A nanobody against an endospore appendage protein

The surface covered by this nanobody, on the endospore appendages core domain-containing protein, was a patch of strands and adjoining loops. It was rich in alanine, glycine and threonine and carried no charged side chains, so it offered mainly exposed backbone, small hydroxyl groups and nonpolar surfaces.

Target sequence: MENYSANLSCCANSQKNIVQDKVCINWTASAAPAIIYADNIAQDIYASGYLKVDTGTGPVTLVFYSGGIGGTAVETITVATGSGASFTVRRFDTVTILGTASAETGEFCMTIRYTLI

Starting nanobody: EVQLVESGGGVVQPGGSLRLSCAASGFTFSNRVMYWYRQAAGIERELIARIVNDDNKYYVDSVKGRFTISRDNSENTMYLQMNSLRAEDTGLYYCAKLRPNPESPEDLYIWGQGTLVTVSS

Predicted complex (target, then binder):
């Protein structure tokens, strides 16, 4: 692992303008869509994270959009109550959450990466 | 231009059935989340059904078991099959999709013009 590490640290440090932001919220869902993340900075986002559904009837669905909430759904993830799911998603700018009338609750966290120009 | 056109409304007796259609144009219909709302007189619009895909549908409790939402991506059409209709189902039925760049909370959806369902004896 030492030789792998040396190669990366030499070249990557001077050429990276990559930001890593962690976003975590506790959310409440409903049958109507709610925005839980909206990008105001960069277009090319790479993110890894999780959704955990704590209470309610479920299931809960995340929809990741490119081009706003009415744009292209690039990923859709459905999670039952009492469960969680992790994800890796690219090229999105908006995340919405869809639940039921039971007002589900849970946790959403992701680490996003983007380049400053 | 995005357009949603509802059809299939009418007058029926209690216990009857109707099938509503929502013809969509001006956007890629496949895998978009689509919604049915209804509005009774003097009440705000109520979400009654939502479809993400064939395995992910939501119904409000008052219609669960009686109404079925479906979609035909080859025809760009969403349906609402309404069975065992009751007087309280009377109202104007709208289909909707999310608007890409809403300017206000009231501008969240693109709506059809609605189709009237009247349930009376």
């Amino acid at each position: 692992m030492e030789n792998y590490s040396a190669n990366l640290s030499c070249c990557a440090n001077s050429q990276k303008n990559i930001v890593q932001d962690k976003v975590c919220i506790n959310w409440t869902a409903s049958a109507a869509p709610a925005i839980i993340y909206a990008d105001n900075i960069a277009q090319d986002i790479y993110a890894s994270g999780y959704l955990k559904v704590d209470t309610g009837t479920g299931p809960v669905t995340l929809v990741f959009y490119s081009g706003g909430i009415g744009g292209t759904a690039v990923e859709t993830i459905t999670v039952a109550t009492g469960s969680g799911a992790s994800f890796t998603v690219r090229r999105f700018d908006t995340v919405t959450i869809l639940g039921t009338a039971s007002a589900e609750t849970g946790e959403f966290c992701m680490t996003i990466r983007y380049t400053l120009i | 231009e995005v357009q949603l056109v509802e059809s299939g409304g009418g007058v029926v007796q209690p216990g009857g059935s109707l099938r509503l259609s929502c013809a969509a144009s001006g956007f890629t219909f496949s895998n978009r989340v689509m919604y049915w709302y209804r509005q009774a007189a003097g009440i705000e619009r109520e979400l009654i059904a939502r479809i993400v895909n064939d395995d992910n549908k939501y119904y409000v409790d008052s219609v669960k078991g009686r109404f079925t939402i479906s979609r035909d991506n080859s025809e760009n059409t969403m349906y609402l099959q309404m069975n065992s209709l009751r007087a309280e189902d009377t109202g104007l039925y709208y289909c909707a999709k999310l608007r890409p760049n809403p300017e206000s909370p009231e501008d969240l959806y693109i709506w059809g013009q609605g189709t009237l369902v009247t349930v009376s004896s």

Numbering ran sequentially along each chain, without following an antibody scheme. All structures and binding changes here were computational predictions, not experimental observations. Each design was made from the best one so far, called the parent, which at first was the starting nanobody.

Design 1. R32->N/R50->L replaced two binder arginines. R32 in CDR1 had hydrogen-bonded to the backbone of target G70 and G71, while R50 in CDR2 had bonded to the backbone of target A31 and G99 and rested against target L98. The predicted interaction lost much of the parent's strength. No reliable binding geometry emerged. Leucine's inability to make R50's hydrogen bonds was one plausible cause.

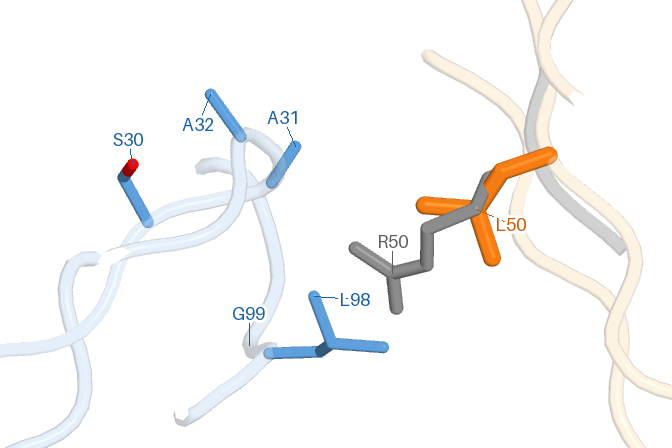
R50->L overlaid on the parent's pose near target A31, L98 and G99, with the old side chain gray, the new one orange and target residues blue. Dashes in these pictures mark polar contacts in a single prediction; the discussion ignores those that don't recur across predictions.

Design 2. Y35->V/Y109->T exchanged binder tyrosines in CDR1 and CDR3, both of which had lain against target P33. In the model, the edits appeared to compromise binding severely. The nanobody could not be placed with confidence. Aromatic rings pack well against proline, so losing one or both may have mattered.

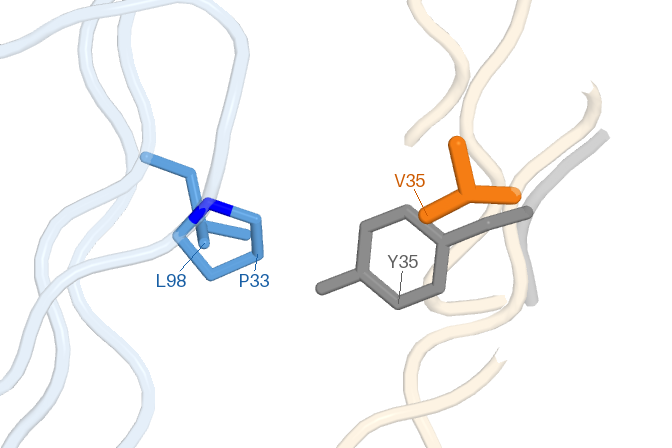
Y35->V beside target P33 and L98.

Design 3. N31->L/L98->W changed binder N31 in CDR1, which had grazed target A73, and binder L98 in CDR3, which had contacted target P33 and I69. With these edits, the binder was predicted to bind far less tightly. Its position was uncertain, though tryptophan may have been too bulky for the space between the target loops.

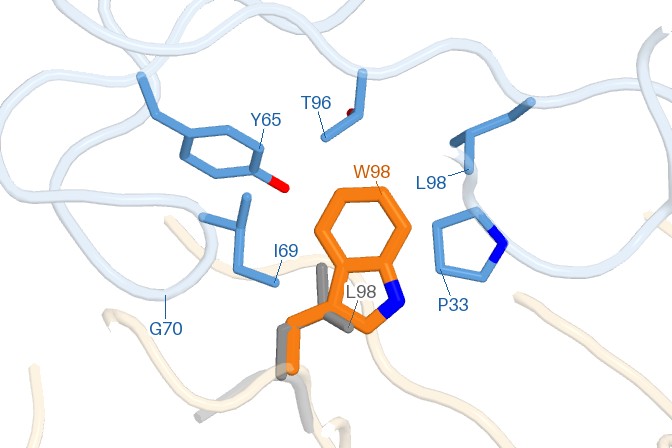
Binder L98->W overlaid on the parent's pose near target P33, Y65 and I69.

Design 4. Y58->F/R99->N altered binder Y58 in CDR2, which had packed against target A31 and T100 and hydrogen-bonded to the backbone of target A101. Binder R99 in CDR3 had only brushed target I69. This binder was expected to bind less avidly than the parent. F58 retained only the T100 contact, while binder L98 gained one with target G70. The missing hydroxyl was a likely cost, although the edits were not separated.

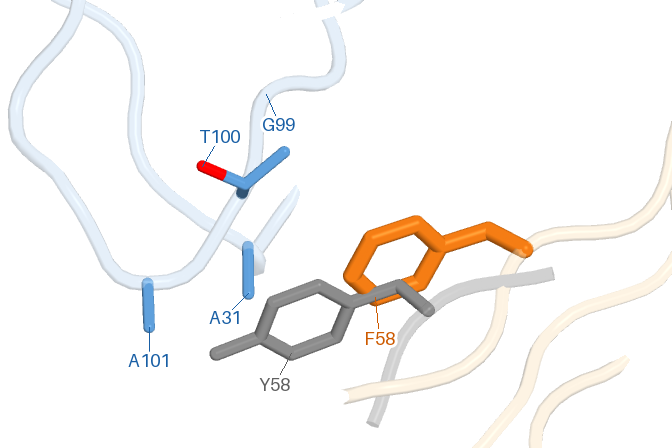
Y58->F beside target A31, T100 and A101.

Design 5. R32->T/Y58->I replaced the binder arginine bonded to target G70 and G71 and the tyrosine touching target A31, T100 and A101. The computed interaction was much weaker than the parent's. T32 made no lasting contact, and I58 merely skimmed target P59 and G99. Isoleucine, lacking both ring and hydroxyl, probably stood in poorly for tyrosine.

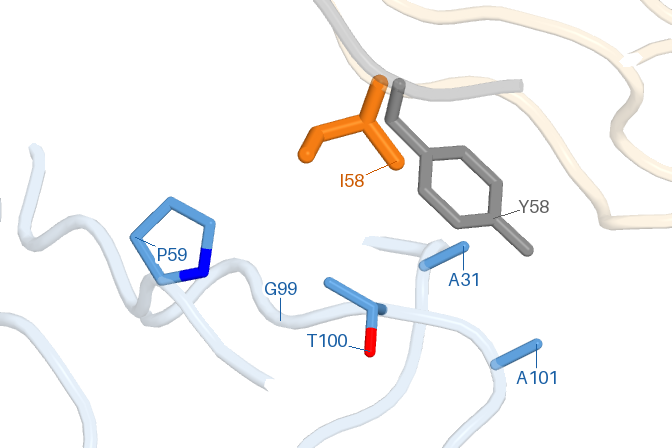
Y58->I near target A31, P59, G99 and T100.

Design 6. Y35->R/Y58->W changed the binder tyrosines lying on target P33 and on target A31 and T100, respectively. The edits appeared to impair modelled binding greatly. No dependable pose was found. A charge beside proline, or an oversized ring without tyrosine's hydroxyl, could have been responsible.

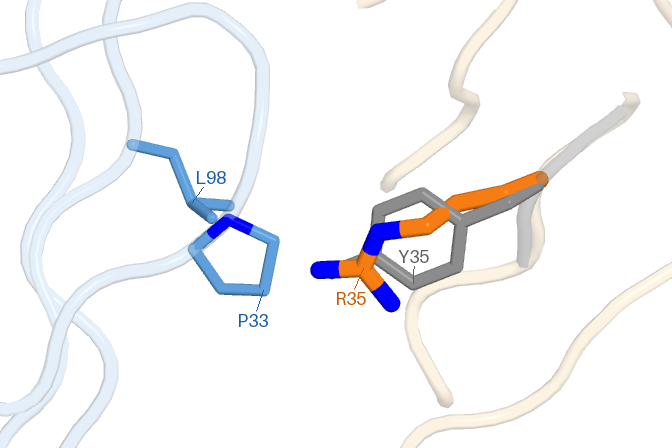
Y35->R overlaid on the parent's pose beside target P33 and L98.

Design 7. L98->I/Y109->F made conservative swaps in CDR3, where both binder residues had touched target P33 and the leucine had also reached target I69. With these edits, the binder was predicted to hold the target less tightly. The new side chains kept the same partners, so the contacts did not explain the decline.

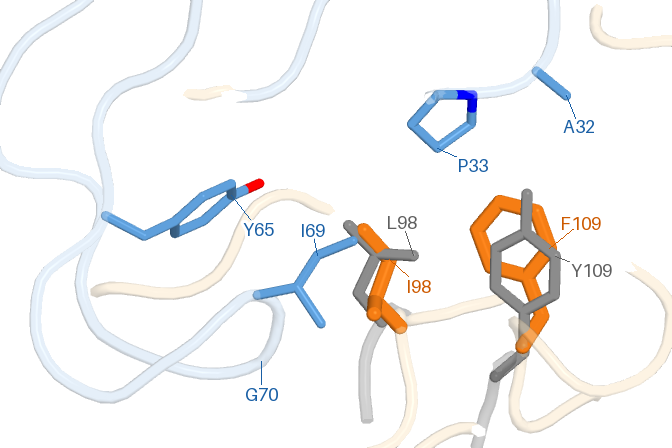
Binder L98->I/Y109->F near target P33 and I69.

Design 8. F29->V/R32->E edited CDR1, where binder F29 had made no persistent target contact and R32 had bonded to the backbone of target G70 and G71. This binder was expected to bind more avidly, and it became the parent. V29 stayed off the interface, and E32 only grazed the glycines. The contacts left the gain unexplained, but suggested that R32's hydrogen bonds were dispensable.

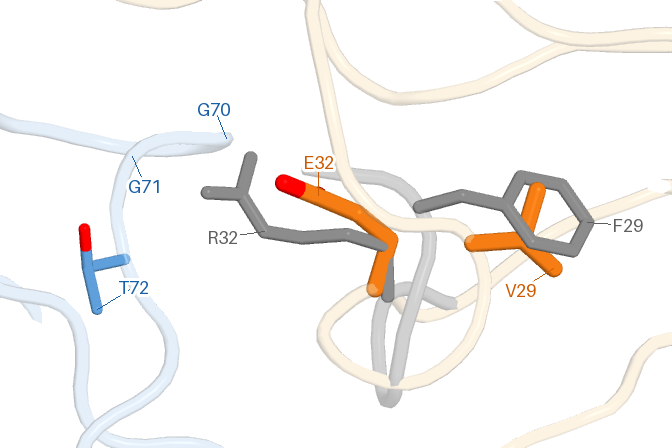
F29->V/R32->E with target G70, G71 and T72.

Design 9. L98->G/E103->L edited CDR3, where binder L98 had leaned on target P33 and I69, and E103 had lacked a stable target contact. The predicted interaction gained strength over the parent, and both edits were carried forward. G98 scarcely touched target I69 and G70, and binder P102 left I69. However, binder N31 formed a backbone-to-backbone hydrogen bond with target A73, E32 settled against target G71, and V33 met target Y65. Removing the side chain at 98 may have let CDR1 sit closer, although E103->L could have contributed.

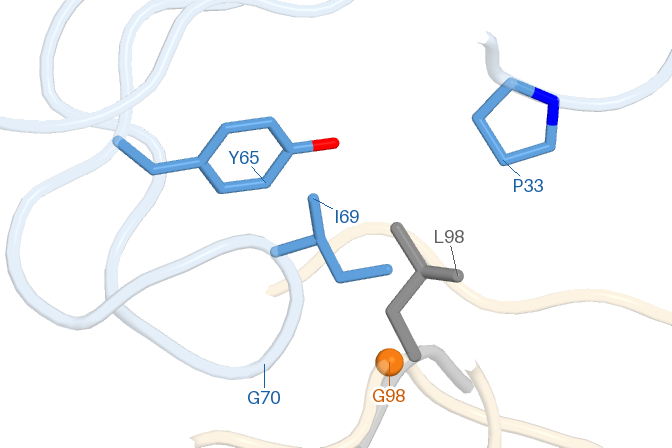
Binder L98->G near target P33, Y65, I69 and G70.

Design 10. E32->V/Y109->L replaced binder residues that had packed against target G71 and P33, respectively. In the model, the edits appeared to boost binding, and this design became the parent. V32 lightly touched target G70 and G71, as L109 did target P33, while binder L108 gained packing against target I35. That nonpolar contact may have outweighed the looser ones.

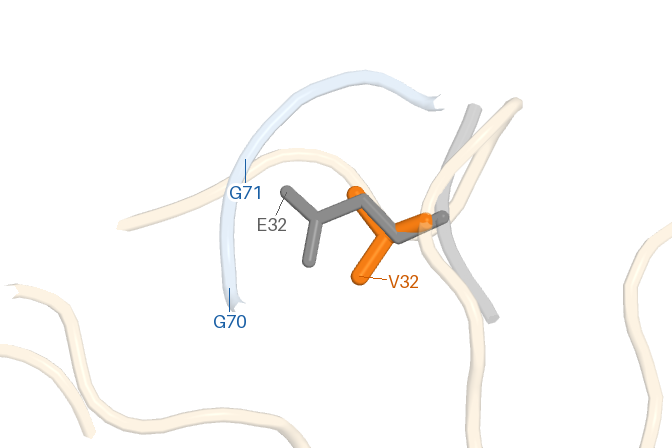
E32->V beside target G70 and G71.

Design 11. V32->S/Y35->G changed binder V32, which had brushed target G70 and G71, and removed the binder ring lying on target P33. With these edits, the binder was predicted to bind far less tightly. No trustworthy arrangement emerged. As in designs 2 and 6, losing the tyrosine against proline was a likely cause.

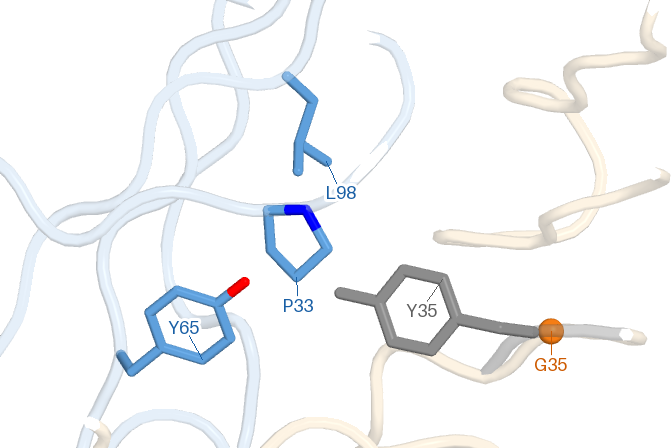
Y35->G overlaid on the parent's pose near target P33, Y65 and L98.

Design 12. Y35->H/R50->L replaced the binder tyrosine on target P33 and the arginine bonded to the backbone of target A31 and G99. This binder was expected to bind much less avidly than the parent. Its placement was unresolved. Histidine may have covered the proline poorly, and leucine had no side-chain donor for the backbone carbonyls.

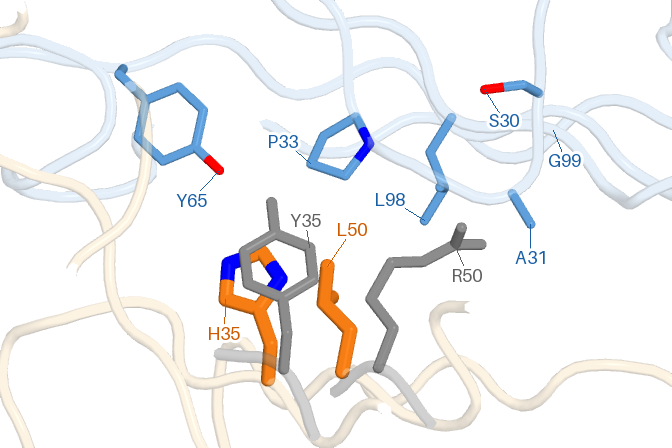
Y35->H/R50->L near target A31, P33, L98 and G99.

Design 13. Y58->F/G98->D changed binder Y58, bonded to the backbone of target A101, and binder G98, in faint contact with target I69 and G70. The computed interaction lost a great deal of strength against the parent. D98 hydrogen-bonded to target Y65 and packed against I69, while F58 lay on target P59 and T100 without the A101 bond. Despite other new contacts, binder V33 traded target Y65 for V63, R50 lost its bond to target A31, and N56 lost its bond to target T61. The interface had apparently shifted at the expense of CDR2.

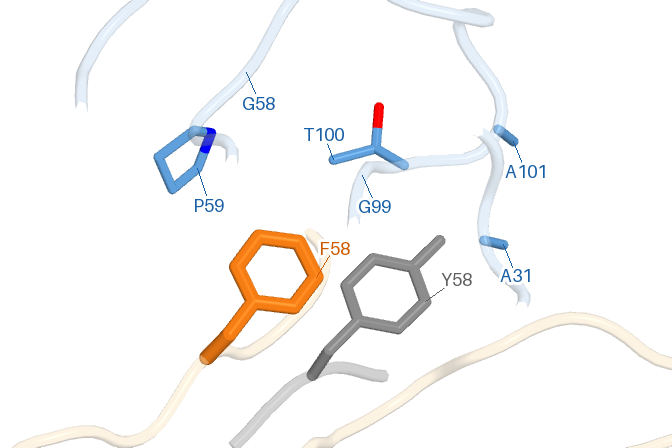
Y58->F near target A31, P59, T100 and A101.

Design 14. V32->H/G98->D altered binder residues in glancing contact with the target, V32 at G70 and G71, and G98 at I69 and G70. The edits appeared to weaken modelled binding sharply. H32 hydrogen-bonded to the backbone of those target glycines, and D98 again bonded to target Y65, which binder V33 again left. Partly burying a carboxylate may have cost more than the new bonds repaid.

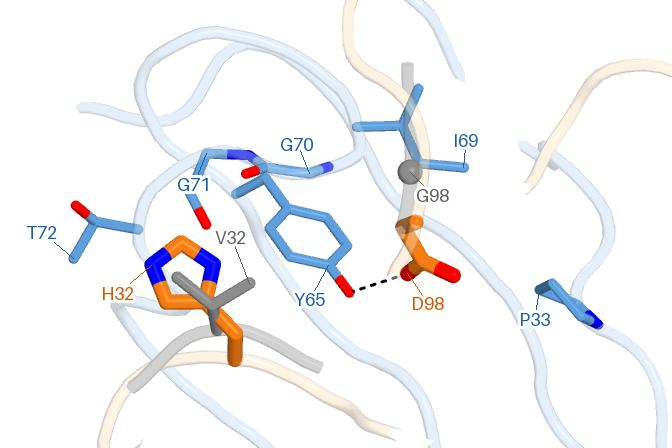
V32->H/G98->D near target Y65, I69, G70 and G71.

Design 15. K97->G/R99->G removed two CDR3 side chains. Binder K97 had packed against target G70 and bonded to its backbone, while R99 had skimmed target I69 and G70. With these edits, the binder was predicted to bind less tightly. G97 had no sustained contact, G99 still skimmed the loop, and CDR1 contacts shifted, with binder V33 leaving target Y65 for V63. The lost lysine bond or a more flexible CDR3 could have explained the decline.

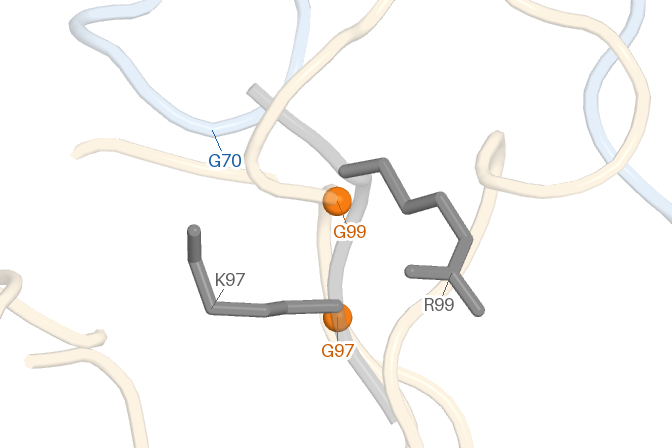
K97->G/R99->G beside target G70.

Design 16. V33->Y/L108->V changed binder V33, which had rested on target Y65, and binder L108, which had spanned target I35 and I69. This binder was expected to bind far less avidly than the parent. The model settled on no clear pose. Tyrosine may have crowded the target strands, and valine may have been too short to reach the isoleucines.

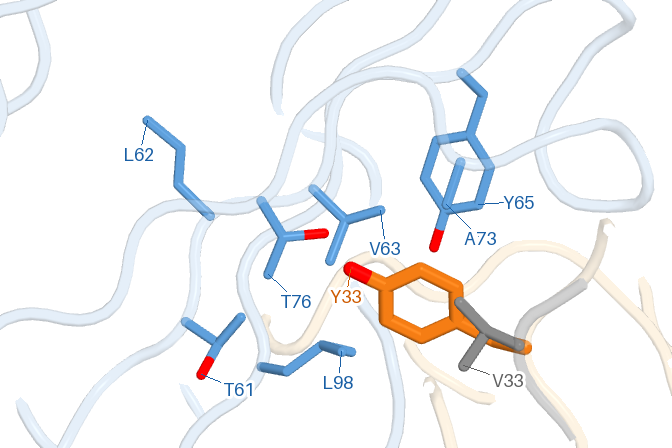
V33->Y overlaid on the parent's pose near target V63, Y65 and T76.

Design 17. N31->F/Y35->I replaced binder N31, whose backbone had bonded to that of target A73, and binder Y35 on target P33. The predicted interaction fell far below the parent's strength. The new contacts could not be assigned reliably. Loss of the Y35 ring was again a suspect, though the bulk of F31 may also have interfered.

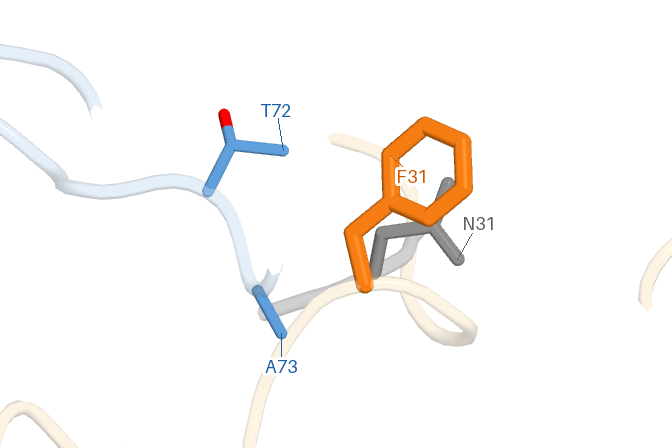
N31->F beside target T72 and A73.

Design 18. R50->I/Y58->T replaced the binder residues that together had bonded to the backbone of target A31, G99 and A101. In the model, the edits appeared to compromise binding badly. I50 kept only the packing against target L98, T58 grazed target T61 and T78, and binder N56 lost its bonds to those threonines. New contacts elsewhere apparently could not replace CDR2's hydrogen bonds.

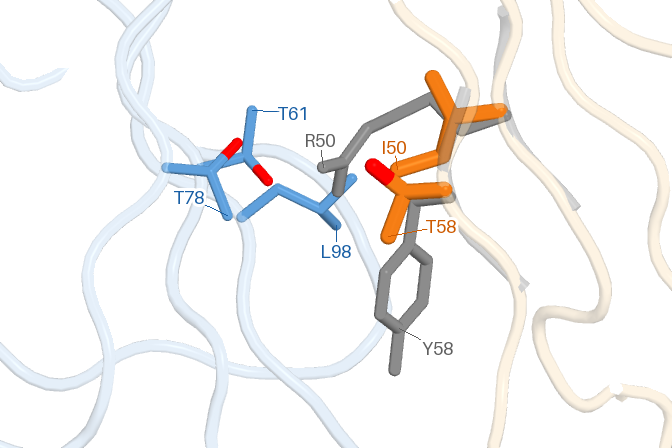
R50->I/Y58->T near target T61, T78 and L98, with the parent overlaid on the new pose.

The best overall was design 10, which carried F29->V/R32->V/L98->G/E103->L/Y109->L relative to the start. It was predicted to bind far better than the starting nanobody, with a confidently modelled interface.

Final nanobody: EVQLVESGGGVVQPGGSLRLSCAASGFTVSNVVMYWYRQAAGIERELIARIVNDDNKYYVDSVKGRFTISRDNSENTMYLQMNSLRAEDTGLYYCAKGRPNPLSPEDLLIWGQGTLVTVSS

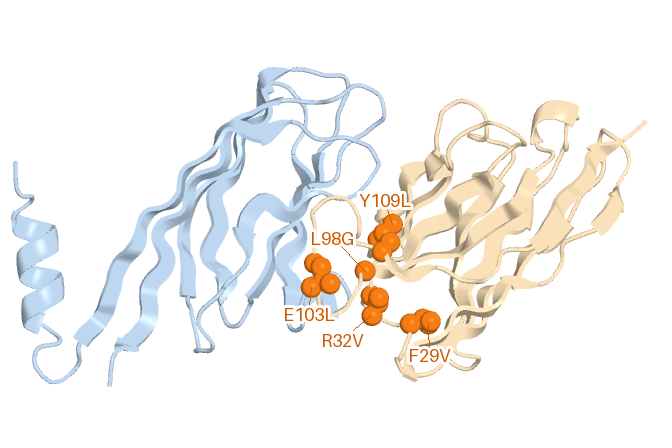
The final complex, with the target pale blue, the binder pale orange and side chains that differ from the start as orange spheres.

The predictions favored a binder that hydrogen-bonded to the target's exposed backbone and covered its small nonpolar patches. In CDR2, this meant a long donor, R50, reaching target A31 and G99, a hydroxyl-bearing ring, Y58, at target T100 and A101, and polar N56 at target T61 and T78. Binder K97 held target G70, and the backbone of binder N31 paired with target A73. Packing came from aromatic Y35 on target P33 and from aliphatic binder residues: V33 on target Y65, framework L47 on target A31, V52 on target T76, and L108 on target I35 and I69.

The predictions also favored glycine at binder position 98 and accepted light contact from valine at 32 and leucine at 109. They disfavored every design that replaced binder Y35, R50 or Y58, or put tryptophan or aspartate at 98, even where new hydrogen bonds formed. Because the edits always came in pairs, these preferences at single positions remained inferences.